# Substitutions in a minibinder against a DUF4351 domain-containing protein

The target is a DUF4351 domain-containing protein from Cyanophyceae.

Target sequence: MNKLFDIFAEIKRQAKVDNNRVAESELPRLWILSPTASESILEGFRTSEDLENWEVGVHFLGNYLRTAIVAIHQLPRIEETLWLRILGKGRVQQQAIDELEALSPENPLRAKAIDLLLSLKTTLEVNQNIDQEDRNLIMRLSPIYEQKLAEAKQEGLQEGIQTERRKLIENLLRFRFGSLDTQLTGIIEPILAFSPDEFTPLLLQLSREELLDRFM

Starting binder sequence: MKASFFEKMFEAIAEAAENGGFPYSVADIEDPNEKLTVKVYKWEDDGENFLIIQMREKPEDEEEEE

Predicted structure:
């Protein structure tokens, strides 16, 4: 009871009435996401569910208040609620992370969610007052962090290798032909598609015209 | 339920986190049919964390207000 009152007071202090047009949306304007919303809080505000239009776990205050409390621990385990269950705690959050990893790597929200979770891991690691569920979360995220770090390191290494190879090609072209004009600059990327064992003899032996003819 | 709504809420929360901004961050929900802007607040009380999402209609003309 006192927690939600404090939340409303803080929101009122920070919020301002906007003079712009007001929409006639029936959606709540205030959403409170709680990992473990207690029954006493939900009953104390006389909340009700609308199971015809919303999932289990979404609790609405009186219509005038335009406020919903999402009890994340009550949400069903379906794909639609995954994005809020990730913001939960304990077993609910752990199961949500398992489901997140199983999504297609092509899902853009998957990558965003992983990044958010890894940011949370970092914040928790520097916090000295964390509970056992937070420590379990850190442990669950460690292999995900290590995999992402290894991938970034490999990508950085490959980018560094390509950068140095580009410089080598540029230097050889400048040395042999005096300068890098638009035509010679235009063949650098095609030349980079070959290994140094393949392109070095060509850069040393072919004429300007032969290089342009071969790689343009 | 509005399944796509929860996805949009998550997108706004993630964008707000990227903007470096708790307890207060602003993010927009981008959808062809939506004109909403979202403010995200982090609230902590008695060891419990709440994520509070305030939604308001985004003005069509965002003029010069001040």

All structures and effects on binding described here are computed predictions, not laboratory measurements.

## 1. L51V

Binder L51, in strand 3, rests against target L33 and shares a backbone hydrogen bond with it. With valine, predicted affinity is about the same, so the starting design remains the baseline. The binder adopts a different pose, in which V51 pairs with the backbone of target R29 and W31 and touches I11, P28 and L30. Backbone pairing depends little on side chains, which may let the strand settle elsewhere.

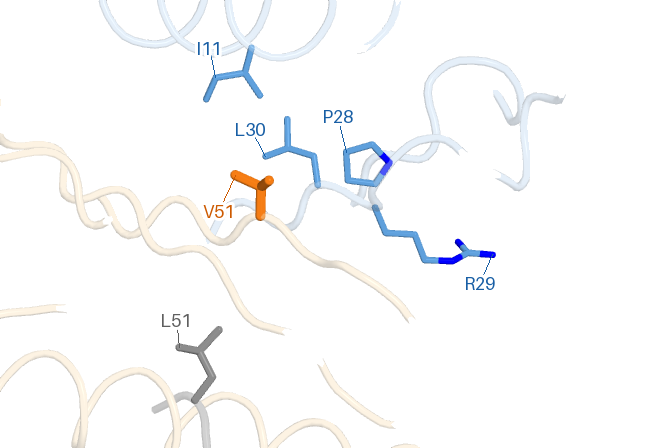
L51V near target I11, P28, R29 and L30, with the old binder overlaid on the new pose, the old side chain gray, the new one orange and target residues blue. In every panel, a dashed line is a polar contact in that particular model; the text goes by what most predictions agree on, which may be fewer bonds.

## 2. E7G

In helix 1, binder E7 hydrogen-bonds to target W83 and lies against W83 and L109. Predicted affinity holds steady. Glycine only grazes these residues, suggesting that the glutamate is dispensable.

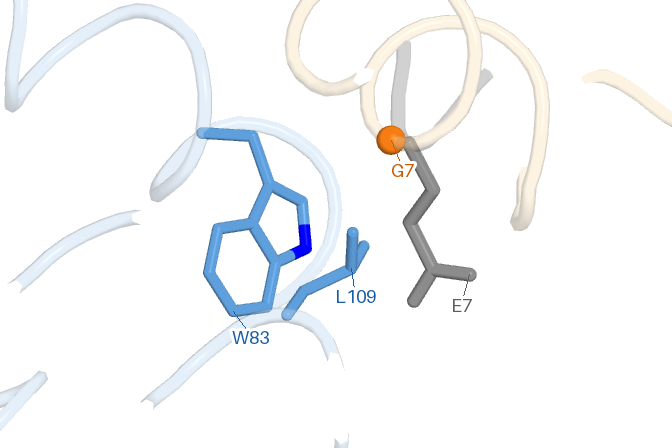
E7G beside target W83 and L109.

## 3. E7D

Aspartate shortens the same binder side chain next to target W83 and L109. Again, predicted affinity hardly moves. D7 touches both but loses the hydrogen bond, which therefore seems to contribute little.

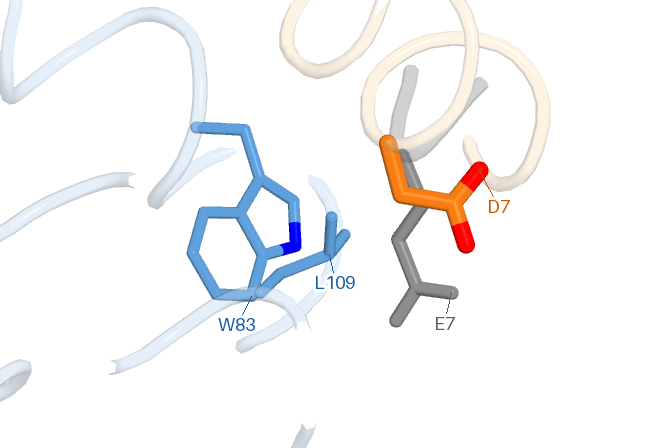
E7D beside target W83 and L109.

## 4. E57I

Binder E57, in the loop after strand 3, contacts target A23. The substitution leaves predicted affinity essentially unchanged. I57 finds no lasting partner, so the A23 contact is probably minor.

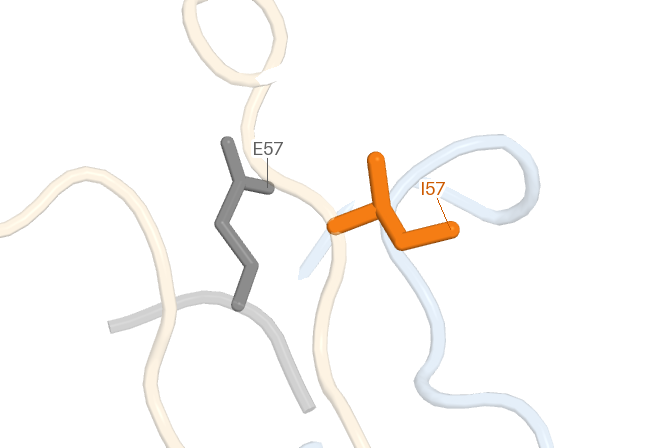
E57I, with the old binder overlaid on the new pose and no target residue near enough to draw.

## 5. F5M+E18N+E48F+F50H

In helix 1, binder F5 contacts target L27, W31 and W54, while binder E18 has no regular partner. In strand 3, E48 grazes target T36, and F50 meets target K3, I32 and S34. Predicted affinity stays level, although the pose is different. M5 retains target W54, N18 remains free, F48 and H50 touch target R29, and H50 hydrogen-bonds to target W31. The new contacts may offset the lost ones.

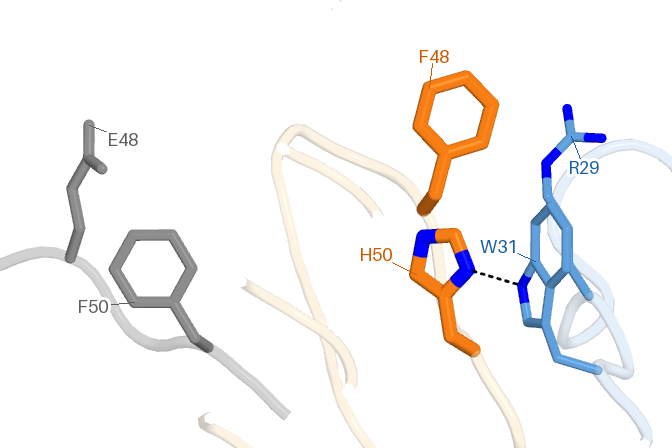
F50H and E48F near target R29 and W31, with the old binder overlaid on the new pose.

## 6. F6V

Binder F6, in helix 1, sits among target W54, T81 and L84. No clear change in predicted affinity follows. V6 contacts target W83 and L84, and binder I13 reaches target L87, perhaps compensating for the missing ring.

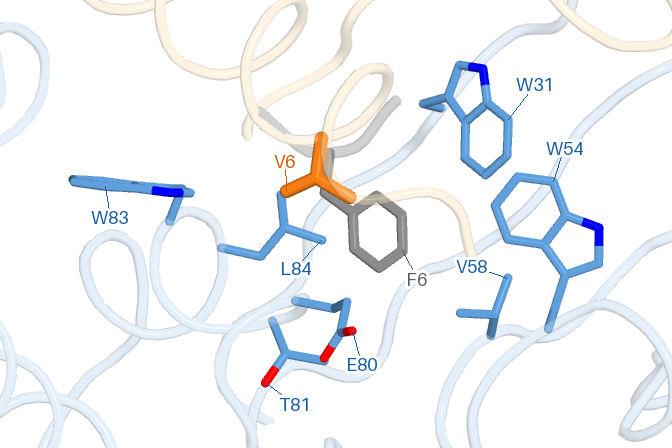
F6V among target W31, W54, V58, E80, T81, W83 and L84.

## 7. L51I

This design swaps binder L51, the strand partner of target L33, for its isomer. Predicted affinity increases, and L51I enters the baseline. I51 keeps the backbone bond and the contact with L33 while adding target L87, and binder F10 gains target K112. Isoleucine probably suits the site because it combines strand-favoring beta branching with more reach than valine.

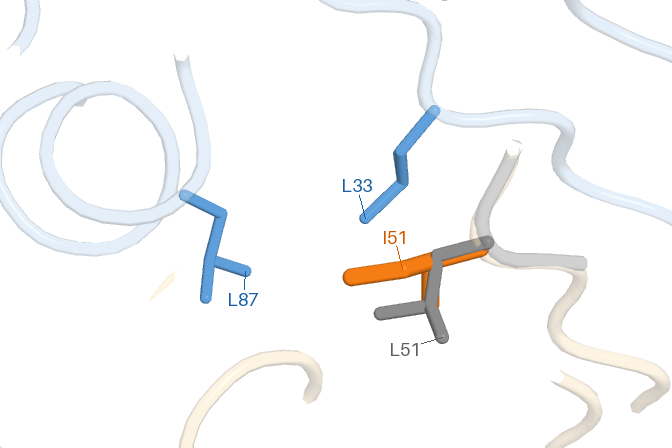
L51I beside target L33 and L87.

## 8. S4N+I13Y+Y41R+I53L

Binder loop residue S4 has no lasting contact, and I13 in helix 1 touches target L87. Binder Y41 in strand 2 hydrogen-bonds to target Q14, while I53 in strand 3 pairs with the backbone of target W31 and touches L33. Together the substitutions increase predicted affinity, and all are carried forward.

N4 stays free, Y13 spans target L87 and L116, R41 lies against target I11, and L53 keeps the backbone bond. Binder M9 and F10 also gain target L84 and L87, respectively. Fuller coverage of these leucines is a plausible cause, but no single substitution can be credited.

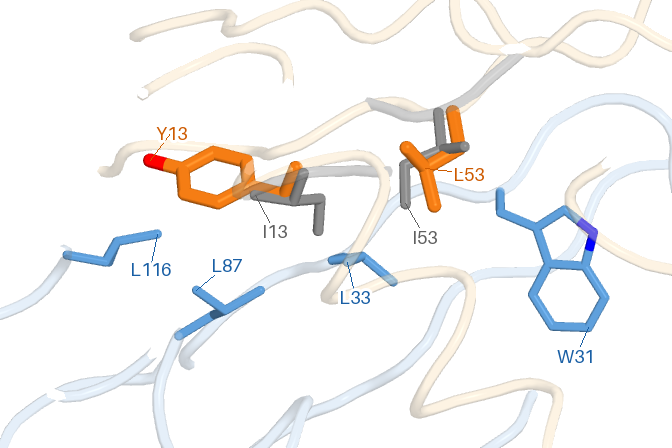
I53L and I13Y with target W31, L33, L87 and L116.

## 9. E48D

In the current baseline, binder E48 hydrogen-bonds to target S34 and T36, including the T36 backbone, and rests against P35 and T36. Predicted affinity decreases with aspartate. D48 only brushes T36, and the pose shifts. Since the charge is preserved, the likely problem is that the shorter side chain cannot reach its hydrogen-bond partners.

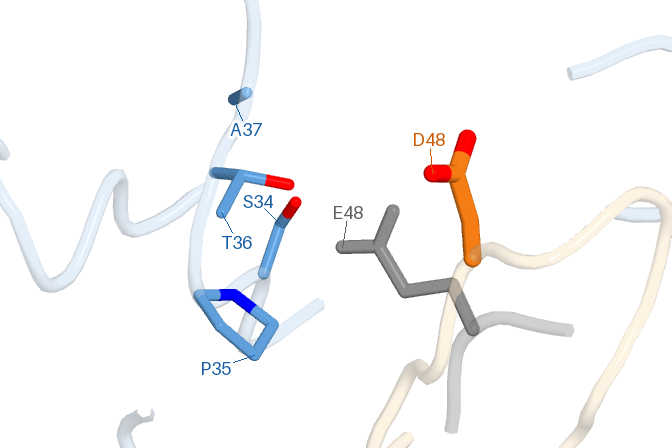
E48D near target S34, P35, T36 and A37.

## 10. M55I

Binder M55, in strand 3, lies against target R29 and pairs with its backbone. The design matches the baseline in predicted affinity and is not kept. I55 preserves both interactions, which may explain the tie.

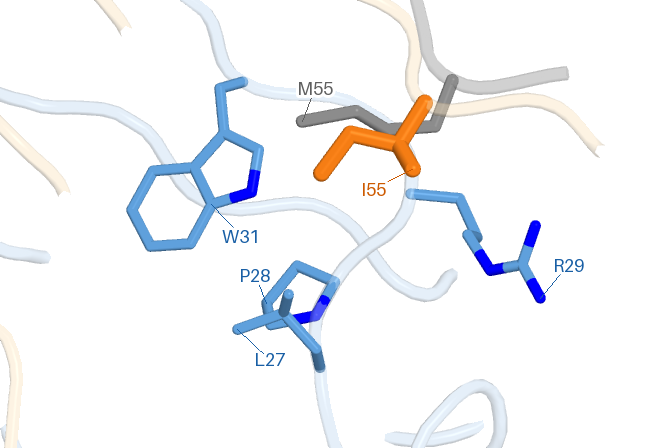
M55I near target L27, P28, R29 and W31, with the old binder overlaid on the new pose.

## 11. F10E

From helix 1, binder F10 nestles among target W83, L87, A113 and L116. Predicted affinity decreases sharply. No reliable bound arrangement emerges, so contacts for E10 cannot be described. Replacing a ring with a charge in this nonpolar patch probably removes an anchor and adds a heavy desolvation cost.

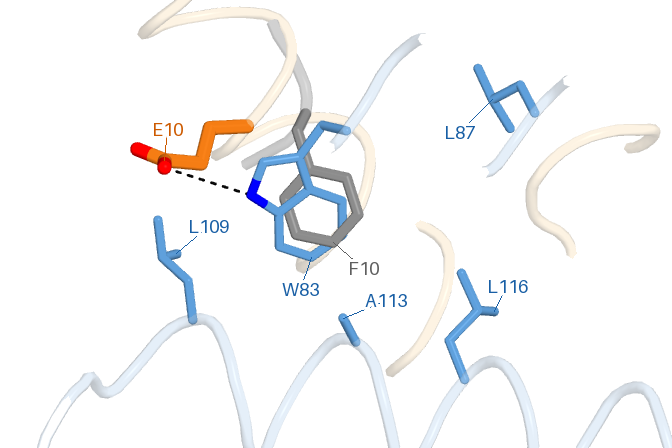
F10E with target W83, L87, L109, A113 and L116.

## 12. R56S

Binder loop residue R56 forms a salt bridge with target D18. Serine makes little difference to predicted affinity. S56 has no persistent contact, so the bridge appears to be worth little, as is common where water competes for charged groups.

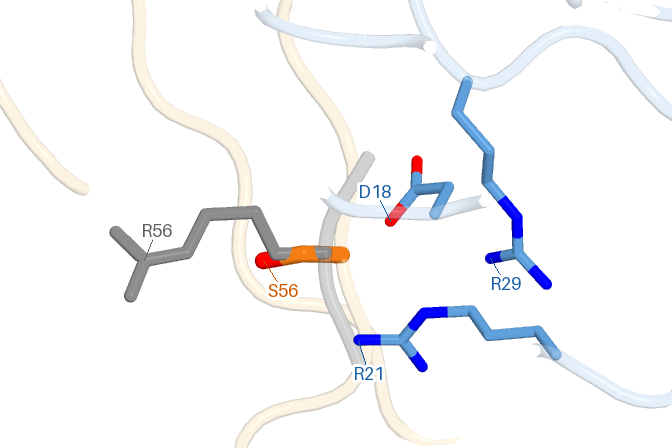
R56S near target D18, R21 and R29.

## 13. E64A

E64 lies in the binder's acidic tail and has no regular target partner. Predicted affinity is effectively unaltered. A64 is just as detached, consistent with a position outside the interface.

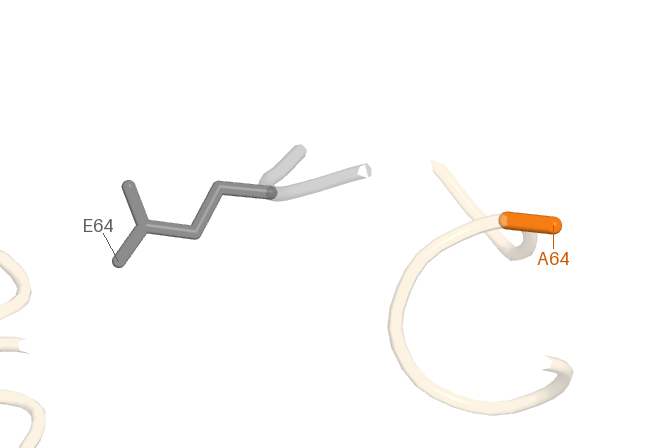
E64A, with the old binder overlaid on the new pose and no target residue within drawing range.

## 14. I51R

Binder I51 pairs with the backbone of target L33 and contacts both L33 and L87. Arginine brings a large decrease in predicted affinity. R51 keeps the pairing, touches L87 and hydrogen-bonds to its backbone, but no longer rests against L33. The pose shifts, and binder E48 loses interactions with target S34, P35 and T36. A long, charged side chain seems to fit poorly between the leucines and to disturb the neighboring polar contacts.

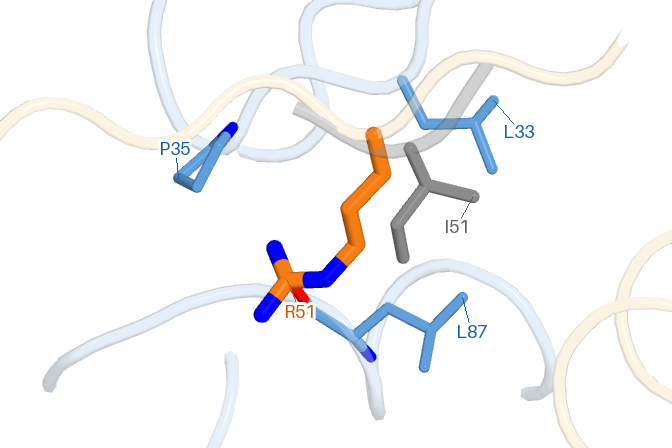
I51R beside target L33, P35 and L87.

## 15. Y13V

The ring of binder Y13 covers target L87 and L116. With valine in its place, predicted affinity decreases. V13 reaches only L87, suggesting that this position benefits from a side chain large enough to span both leucines.

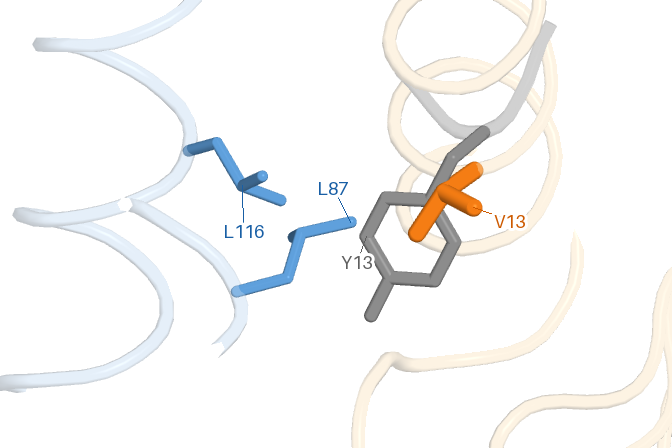
Y13V beside target L87 and L116.

## 16. W43F

Binder W43, in strand 2, touches I7 and E10 on the target's first helix. An increase in predicted affinity makes this design the baseline. F43 contacts target K3, L4 and I7. Binder D45 gains a hydrogen bond to the backbone of target L4, while binder F6 and I52 gain target E80 and I32, respectively. The smaller ring may let the sheet sit more snugly against the helix.

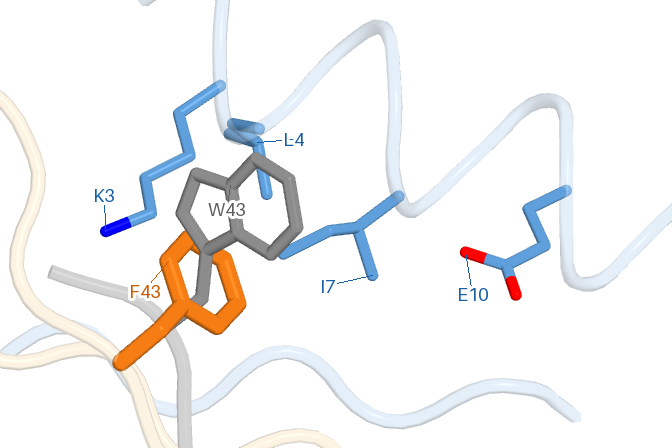
W43F with target K3, L4, I7 and E10.

## 17. E7V+M9Y+L53K+P59I

In helix 1, binder E7 touches target W83 and L109, and M9 touches target W31 and L84. Binder L53 pairs with the backbone of target W31 and contacts L33, while P59 in the binder's tail is free. Predicted affinity decreases steeply.

In a different pose, V7 keeps the same neighbors, Y9 meets target L33 and L84, and neither K53 nor I59 holds a contact. Lysine may disrupt the strand pairing, or tyrosine may crowd the helix face, but this design cannot separate the effects.

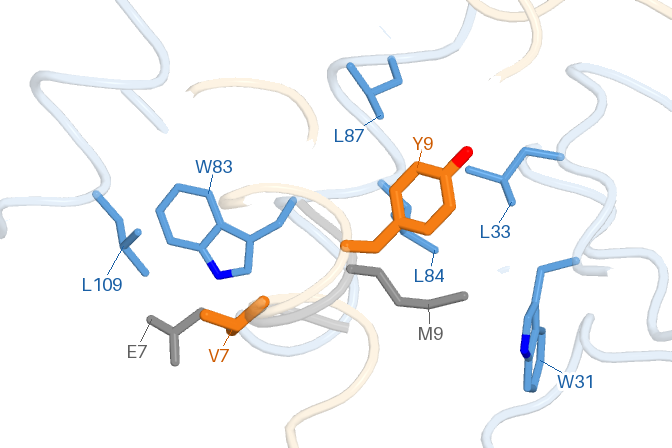
M9Y and E7V with target W31, L33, W83, L84, L87 and L109.

## 18. M55I

This substitution returns on the baseline containing W43F, where the backbone of binder M55 hydrogen-bonds to target R29 and W31. This time predicted affinity decreases, so methionine stays. I55 keeps the R29 pairing and touches W31 without the hydrogen bond. Binder F6 loses target E80, binder K39 loses its salt bridge to target D18, and binder D45 loses its bond to target L4. The contrast with design 10 suggests that tolerance here depends on how the rest of the binder is seated.

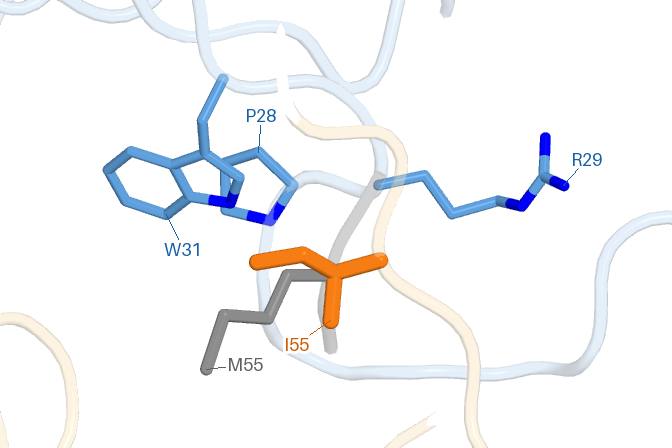
M55I near target P28, R29 and W31.

## The resulting binder

Design 16 is the best overall, carrying S4N+I13Y+Y41R+W43F+L51I+I53L. Its predicted affinity is far higher than that of the starting design, and its interface is modelled with confidence.

Final binder sequence: MKANFFEKMFEAYAEAAENGGFPYSVADIEDPNEKLTVKVRKFEDDGENFIILQMREKPEDEEEEE

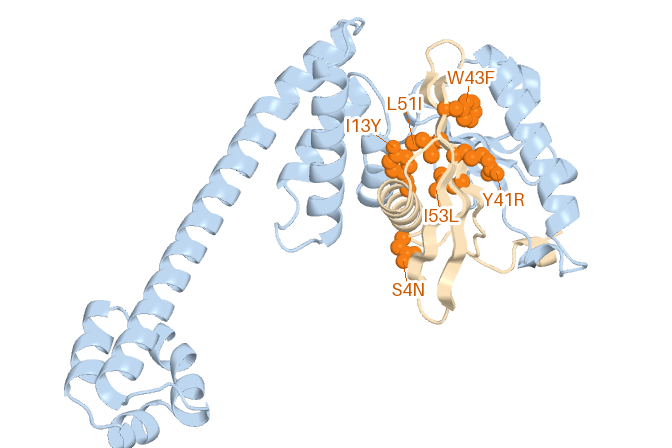
The whole final complex, with the target pale blue, the binder pale orange and side chains that differ from the start as orange spheres.

## What this target wants from a binder

The predictions favor a strand that pairs with the target's own, with binder positions 51, 53 and 55 bonding to the backbones of target L33, W31 and R29. Isoleucine does best at 51, where it also reaches target L87. Leucine at 53 and methionine at 55 fit this arrangement, although 53 is never varied alone. At binder 48, glutamate has the length to hydrogen-bond to target S34 and T36.

They also favor aromatic side chains over the target's nonpolar patches: binder F10 against target W83, L87, A113 and L116, binder Y13 across target L87 and L116, and phenylalanine rather than tryptophan at binder 43, against the target's first helix.

The models argue against a charge at binder 10 or 51, a shorter side chain at 13 or 48, isoleucine at 55 alongside F43, and the combination containing M9Y and L53K. The single substitutions tried at binder 6, 7, 56, 57 and 64 leave predicted affinity about the same, even when they remove a hydrogen bond or salt bridge.